# Nanobody swaps against a DUF5640 domain-containing protein

Target, a DUF5640 domain-containing protein from Bacilli: MSCFAFFTIFLLTACGASTQDNLQSQKWNVVATNGEAYTASFGQDTITFTFAGISMGFSYSIDGDVLTMERQDSDEGPISFNIEKNSDEYTFTAQTEDVKDQYGDLTLSEAK

Starting nanobody (VHH), numbered sequentially along the chain: QVKLEESGGGSVQTGGSLRLTCAASGRTFRTYSMGWFRQAPGKEREFVSGIIRFGGGTGYADSVKGRFTISRDNAKNTVDLQMNSLKPEDTAIYYCAAFRVTEDGITLENVAYWGQGTQVTVSS

This is the structural model for those sequences.
């Protein structure tokens, strides 16, 4: 057995879609702690939120368990959440009081 | 506390224009979507137009689309409704509203705060 075979087996046993890959794979129903609900679609480098048929775009990046997003066409600063996966859902917890005041904490579940 | 104050109502002839203004607290702009509902005599209050709290998205009822334009001024914390090509059927009390979009969409039950209302009357 070569080092590549062992290394390949280790990679296969550690394989899983990244958080970003999972988020990109489908649309999500979002419920916020402030009572809002919308859908989210994760593109390559943008998130689209759709509120009652009205869509808004954010640029985003994920670094570890931190989502950072920024409104397109706005001078607001970046918006950051801590990401946690719970079964078939994701929880985005606001990193600051200001983000929590404006967006709340988010729960993402699979859209049907 | 959130306080919404409308202005700009009045009487005009068919084909005329009016501009409504809603003044809101600064926190309302950051935490709520803003919009306009109206209530004609003997009818239920209905959605007219809204602007989503993220600052970019606008929506209109089909009956006003192309004639009404909603806009916001972040420096003044105001939301305006420019109403053009007015018709007698636009006669109503117009209410500023601070609302959240929920699983049920935009409904009367999801309005957190109402203004006092301003009368718009469009004569033949």
């Amino acid at each position: 057995m070569s080092c590549f075979a062992f290394f390949t087996i280790f990679l296969l046993t550690a394989c899983g879609a990244s958080t970003q890959d999972n988020l990109q794979s489908q649309k999500w129903n979002v419920v916020a702690t402030n009572g809002e609900a919308y859908t989210a679609s994760f593109g390559q480098d943008t998130i689209t939120f759709t509120f009652a048929g009205i869509s808004m775009g954010f640029s985003y990046s994920i670094d570890g368990d931190v989502l950072t997003m920024e409104r397109q066409d706005s001078d607001e600063g970046p918006i950051s959440f801590n990401i946690e996966k719970n079964s078939d859902e994701y929880t985005f917890t606001a990193q600051t009081e200001d983000v929590k005041d404006q967006y709340g904490d988010l729960t993402l579940s699979e859209a049907k | 506390q959130v306080k919404l104050e409308e202005s700009g109502g009045g009487s005009v002839q068919t084909g005329g224009s009016l501009r409504l203004t809603c003044a809101a607290s600064g926190r309302t702009f950051r935490t709520y979507s803003m919009g306009w509902f109206r209530q004609a005599p003997g009818k239920e209050r209905e959605f007219v137009s809204g602007i989503i709290r993220f600052g970019g998205g606008t929506g209109y009822a089909d009956s006003v689309k192309g004639r009404f334009t909603i806009s916001r001024d972040n420096a003044k914390n105001t939301v305006d409704l420019q109403m053009n090509s007015l018709k007698p059927e636009d006669t109503a009390i117009y209410y500023c509203a601070a609302f959240r979009v929920t699983e049920d969409g935009i409904t009367l039950e999801n309005v957190a705060y109402w203004g006092q209302g301003t009368q718009v009357t469009v004569s033949s």

All structures and binding effects here are model predictions, and experiments might show otherwise.

## Trial 1: p.Arg30Tyr

With p.Arg30Tyr in the binder's CDR1, predicted affinity decreased relative to the starting design. Neither sequence could be placed reliably on the target, so no contact explained the cost of trading a positive charge for an aromatic ring.

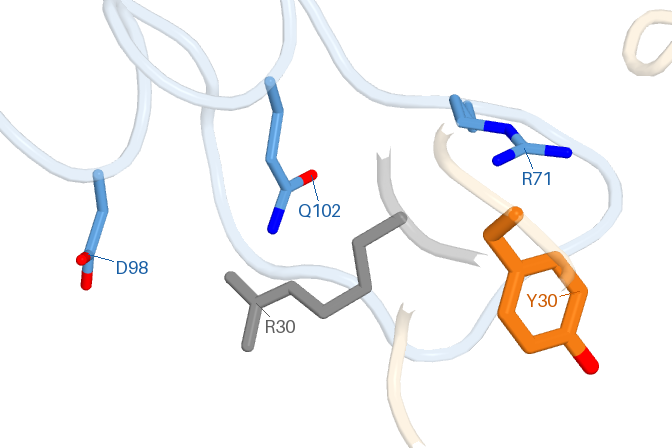
Close-up of p.Arg30Tyr, with the old side chain gray, the new one orange, and target Arg71, Asp98 and Gln102 blue. Only one of the repeated predictions is pictured each time, with dashes for its possible hydrogen bonds; the discussion ignores those that don't recur across predictions.

## Trial 2: p.Glu103Pro

The p.Glu103Pro variant's predicted affinity decreased. Proline removed a negative charge from CDR3 and restricted its backbone, but with docking still uncertain, the cause was unknown.

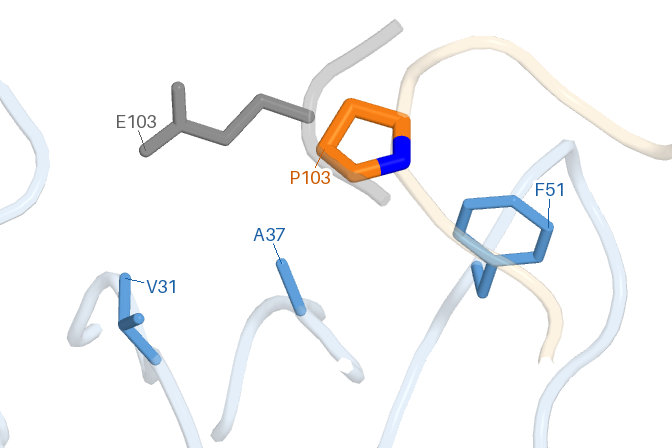
The p.Glu103Pro swap with target Val31, Ala37 and Phe51.

## Trial 3: p.Thr102Arg

With p.Thr102Arg, the binder's modelled hold on the target loosened. A long, charged side chain replaced a small polar one in CDR3, again without a dependable binding arrangement to interpret.

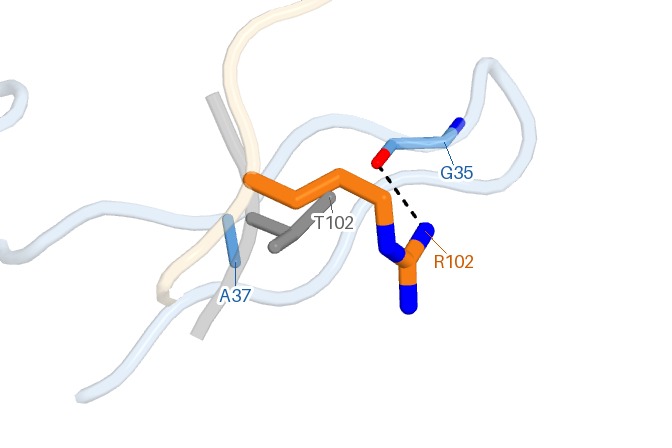
The p.Thr102Arg swap with target Gly35 and Ala37.

## Trial 4: p.Arg53Pro/p.Phe54Glu/p.Gly57Ala/p.Gly59Asp

Variant p.Arg53Pro/p.Phe54Glu/p.Gly57Ala/p.Gly59Asp had lower predicted affinity than the starting design. These swaps made CDR2 more acidic and probably stiffer. Placement remained uncertain, and no single swap could be blamed.

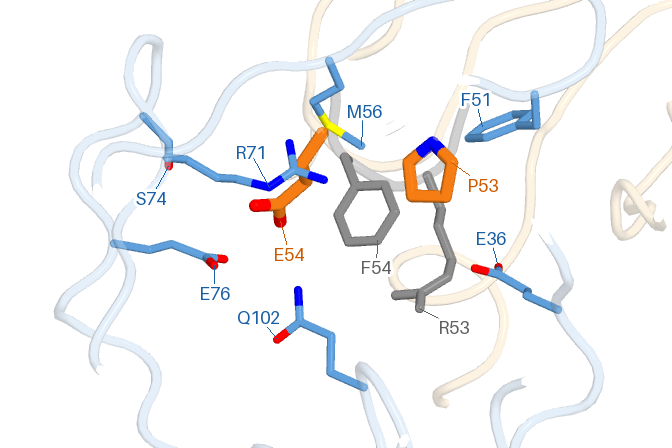
The p.Arg53Pro/p.Phe54Glu swaps with target residues including Glu36, Phe51, Met56 and Gln102.

## Trial 5: p.Ser33Arg

The p.Ser33Arg variant's computed affinity fell. The added bulk and charge in CDR1 produced no credible docking, and the starting design remained the current lead.

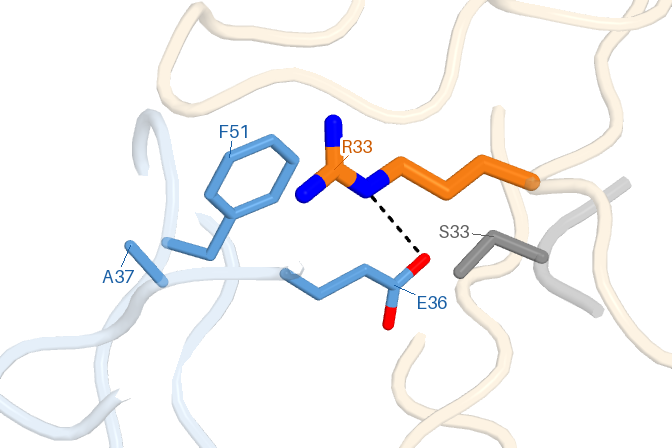
The p.Ser33Arg swap with target Glu36, Ala37 and Phe51.

## Trial 6: p.Arg53Leu

With p.Arg53Leu, the predicted hold tightened greatly. The binder now settled into a well-defined position, with Leu53 of CDR2 resting against target Gln102. A shorter, uncharged side chain may have fitted where arginine did not. This variant became the current lead.

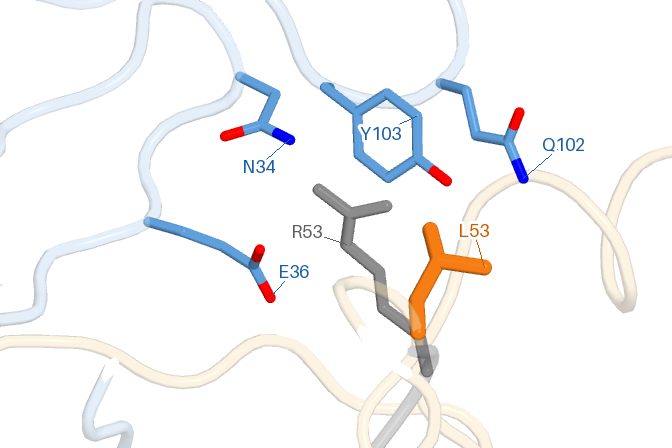
The p.Arg53Leu swap with target Asn34, Glu36, Gln102 and Tyr103.

## Trial 7: p.Ser33Asn

Variant p.Ser33Asn raised predicted affinity above that of the current lead. Binder Ser33 had only grazed target Glu36, whereas Asn33 hydrogen-bonded to it. The amide probably supplied the reach that serine lacked, without the bulk of the arginine tried earlier. The swap was carried forward.

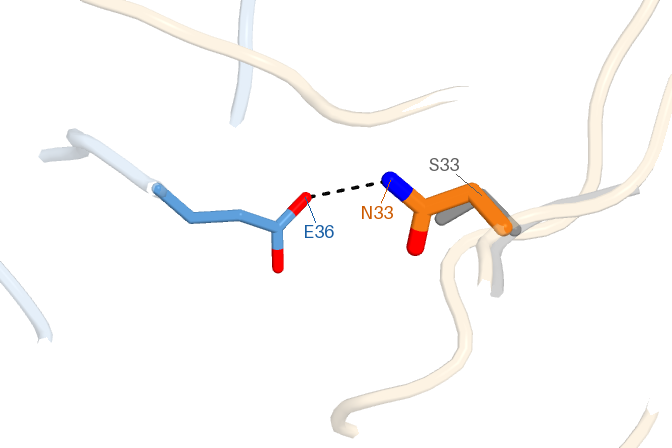
The p.Ser33Asn swap with target Glu36.

## Trial 8: p.Val101Ser

The p.Val101Ser variant's predicted affinity dropped sharply. In CDR3, Val101 had lain against target Phe51 and Ala52, while its backbone hydrogen-bonded to target Glu36 and the backbone of Ala37. With serine, the binder could no longer be placed reliably. Serine has the same backbone groups, so valine's hydrophobic packing, or its preference for an extended backbone, probably supported those bonds.

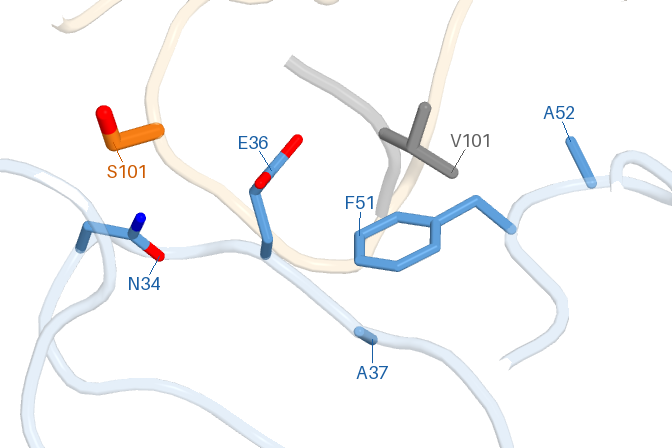
The p.Val101Ser variant laid onto the earlier design's pose, with target Glu36, Ala37, Phe51 and Ala52.

## Trial 9: p.Leu53Trp

With p.Leu53Trp, the modelled hold loosened greatly. Leucine had nestled against target Gln102, but tryptophan left the binder without a defined docking position. Like the original arginine, it may have been too large for this spot.

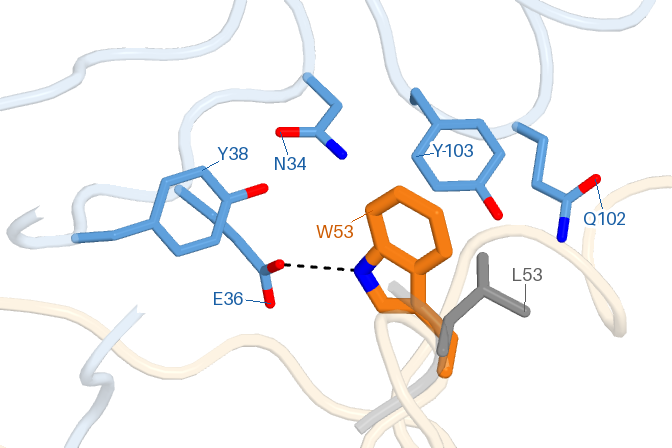
The p.Leu53Trp swap with target Asn34, Glu36, Tyr38, Gln102 and Tyr103.

## Trial 10: p.Leu53Asn/p.Phe54Leu/p.Glu103Arg/p.Asn110Gly

Variant p.Leu53Asn/p.Phe54Leu/p.Glu103Arg/p.Asn110Gly increased predicted affinity and became the current lead. In CDR2, Asn53 replaced leucine's packing on target Gln102 with a hydrogen bond to that residue's backbone. Binder Leu54 kept phenylalanine's contacts with the target's aromatic cluster of Tyr38, Phe49, Phe51, Phe58 and Tyr103, losing only target Met69.

In CDR3, position 103 merely brushed target Ala37 with either charge, and position 110 had no lasting contact before or after. Elsewhere, binder Arg30 gained a salt bridge with target Asp98. The new polar contacts may have helped, but no individual swap could be credited.

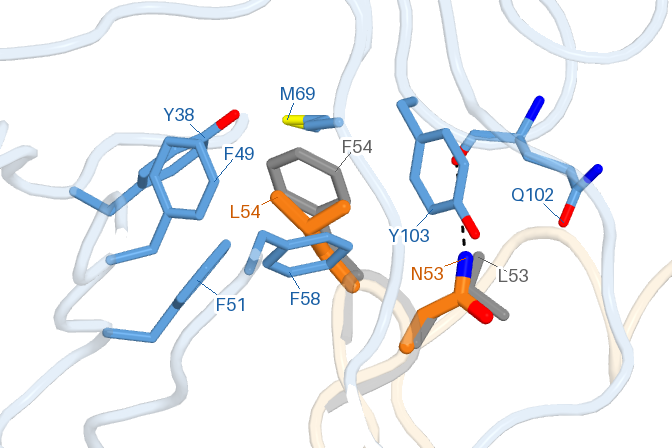
The p.Leu53Asn/p.Phe54Leu swaps with target residues including Tyr38, Phe49, Phe51, Phe58, Gln102 and Tyr103.

## Trial 11: p.Asn53Arg

The p.Asn53Arg variant's computed affinity decreased steeply. Arginine kept the hydrogen bond to the backbone of target Gln102 and added a salt bridge with target Glu36, but the bridge between binder Arg30 and target Asp98 disappeared. Accommodating the long side chain may have shifted the binder, at a cost the new charge pair did not repay.

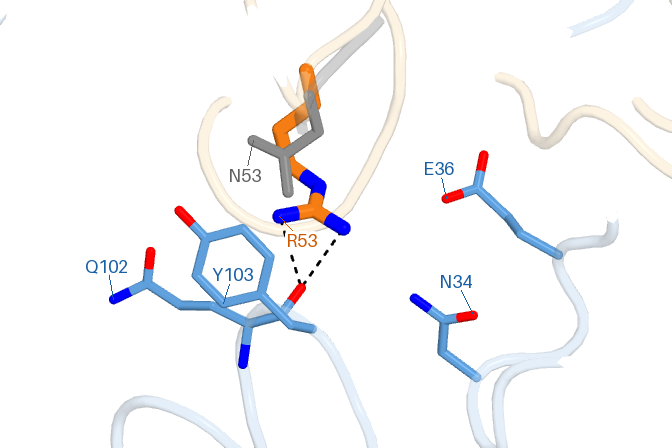
The p.Asn53Arg swap with target Asn34, Glu36, Gln102 and Tyr103.

## Trial 12: p.Gly105Phe

With p.Gly105Phe, the predicted hold loosened. The new ring in CDR3 only skimmed target Ala52, as glycine had. Packing on Ala52 passed from binder Ile106 to Val101, suggesting that the loop rearranged without finding a use for the added bulk. The swap was dropped.

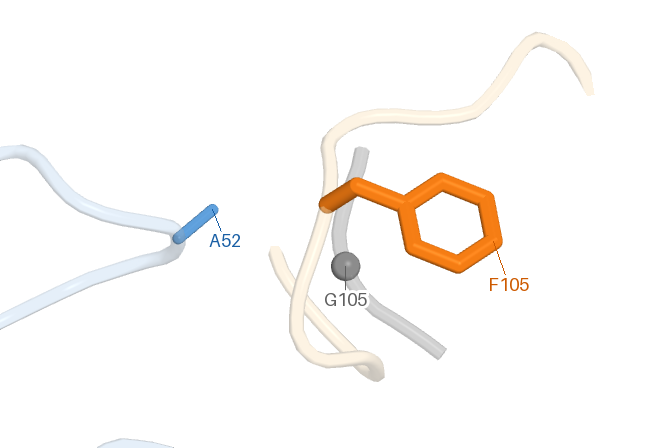
The p.Gly105Phe swap with target Ala52.

## Trial 13: p.Thr58Ile

Variant p.Thr58Ile roughly matched the current lead in predicted affinity and was not kept. Both side chains at this CDR2 position made only glancing contact with target Ile54, so extra hydrophobicity apparently had little to act on.

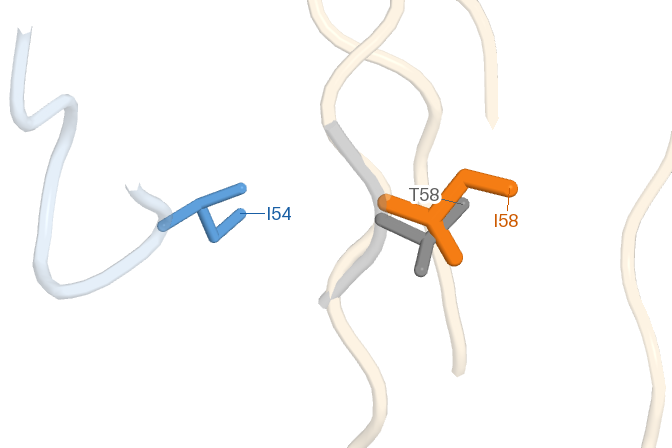
The p.Thr58Ile swap with target Ile54.

## Trial 14: p.Thr58Glu

The p.Thr58Glu variant's predicted affinity was about maintained, and the current lead stayed. Glutamate also just brushed target Ile54. Tolerance of polar, hydrophobic and charged side chains suggested that binder position 58 lay at the interface's rim.

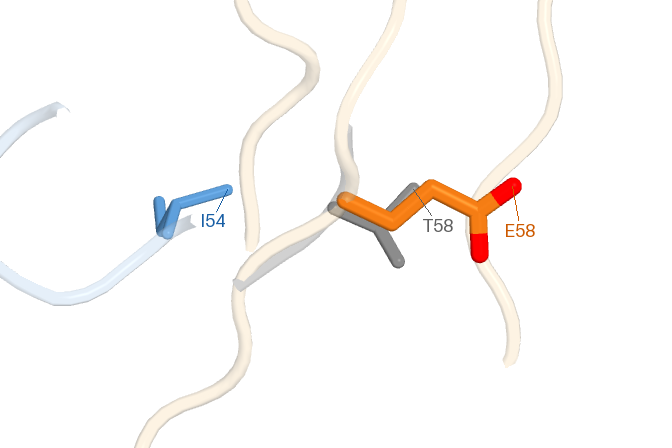
The p.Thr58Glu swap with target Ile54.

## Trial 15: p.Arg30Val/p.Ile52Tyr/p.Leu54Gly/p.Phe99Arg

With p.Arg30Val/p.Ile52Tyr/p.Leu54Gly/p.Phe99Arg, the modelled hold loosened drastically, and no reliable docking remained. Valine could not replace Arg30's salt bridge with target Asp98, and glycine left no side chain for the aromatic cluster. Tyrosine added bulk where binder Ile52 had fitted against target Phe51, Ile54 and Met56. Phe99 in CDR3 had only grazed target Glu36. The lost hydrophobic packing was a plausible cause, though no swap was tested alone.

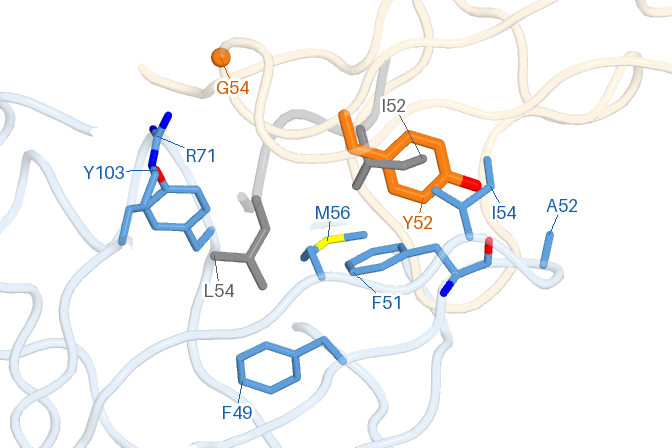
The p.Ile52Tyr/p.Leu54Gly swaps laid onto the earlier design's pose, with target residues including Phe49, Phe51, Ile54, Met56 and Tyr103.

## Trial 16: p.Asn33Ser/p.Asn53Val/p.Thr58Ile/p.Asp104Gly

Variant p.Asn33Ser/p.Asn53Val/p.Thr58Ile/p.Asp104Gly fell far below the current lead in predicted affinity. Ser33 lost the hydrogen bond to target Glu36. Val53 lost the one to target Gln102 and only lightly touched that residue, Glu36 and Tyr103. Binder Arg30's bridge to target Asp98 also vanished.

Ile58, neutral on its own, still grazed target Ile54, and position 104 in CDR3 had no persistent contact either way. The lost polar bonds were the likeliest explanation, consistent with asparagine's earlier advantage over serine at position 33.

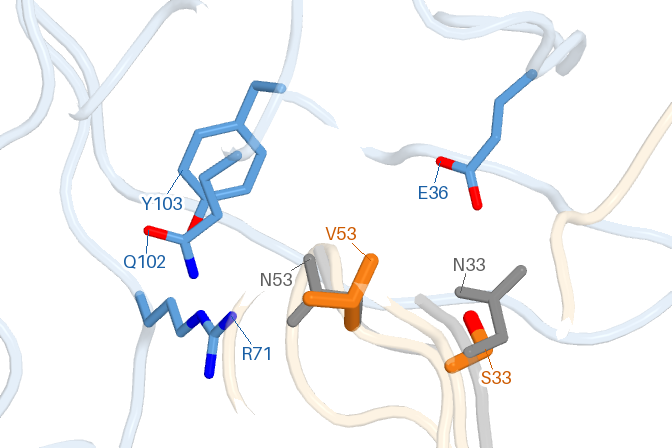
The p.Asn33Ser/p.Asn53Val swaps with target Glu36, Arg71, Gln102 and Tyr103.

## Trial 17: p.Thr31Ile/p.Gly59Tyr/p.Val101Ile/p.Ile106Leu

The p.Thr31Ile/p.Gly59Tyr/p.Val101Ile/p.Ile106Leu variant's predicted affinity decreased greatly. Ile31 in CDR1 pressed against target Asp101, which threonine had only brushed along with Gln102. Tyr59 in CDR2 turned a faint contact with target Ile54 into packing, and Ile101 preserved valine's interactions.

However, Leu106 lost isoleucine's contact with target Ala52, binder Ile52 came off target Ile54, and Asn53 lost its bond to target Gln102. The larger side chains may have displaced established contacts, although their separate effects were unknown.

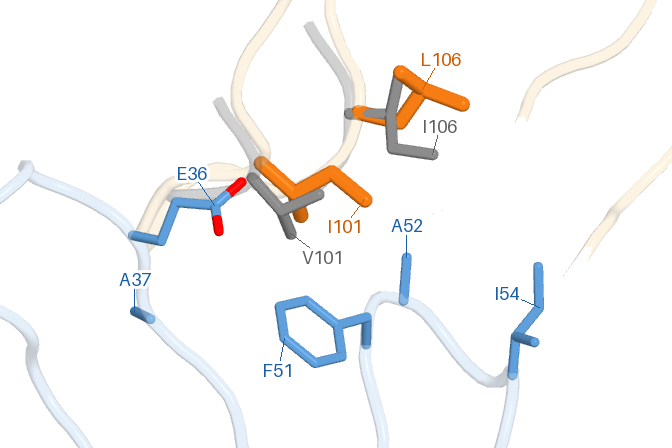
The p.Val101Ile/p.Ile106Leu swaps with target Glu36, Ala37, Phe51, Ala52 and Ile54.

## The final design

The best design overall came from trial 10 and carried p.Ser33Asn/p.Arg53Asn/p.Phe54Leu/p.Glu103Arg/p.Asn110Gly. Its predicted affinity was far above the starting design's, and its interface was modelled with confidence.

Final sequence: QVKLEESGGGSVQTGGSLRLTCAASGRTFRTYNMGWFRQAPGKEREFVSGIINLGGGTGYADSVKGRFTISRDNAKNTVDLQMNSLKPEDTAIYYCAAFRVTRDGITLEGVAYWGQGTQVTVSS

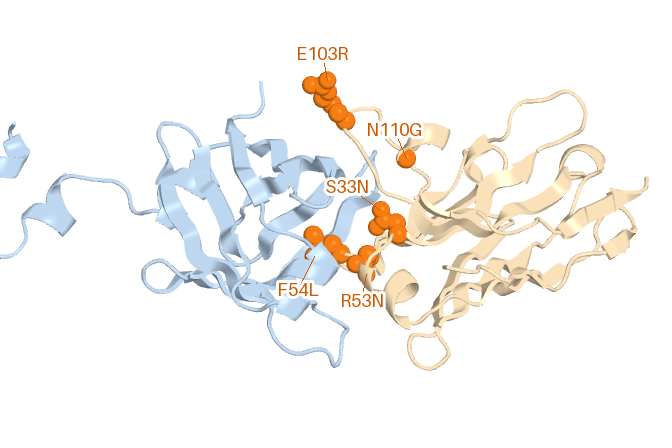
The final complex, with the target pale blue, the binder pale orange and side chains that differ from the start as orange spheres.

## What the predictions favored

The predictions favored a hydrophobic center: leucine or phenylalanine at binder position 54 against the target's aromatic cluster, and Ile52 against target Phe51, Ile54 and Met56. In CDR3, Val101 combined packing on target Phe51 with backbone bonds to Glu36 and Ala37, while Ile106 covered target Ala52. Binder Arg100, never varied, lay against target Asn34 and Glu36 and bonded to the Asn34 backbone.

Around this center, the models favored binder Asn33 bonding to target Glu36 and a medium-sized, uncharged residue at position 53, leucine or asparagine, beside target Gln102. The best design also paired binder Arg30 with target Asp98. Binder position 58 was permissive, and possible repulsion between framework Arg72 and target Arg71 went untested.

The predictions argued against arginine or tryptophan at binder position 53, serine at 101, phenylalanine at 105, and new contacts made at the expense of established ones.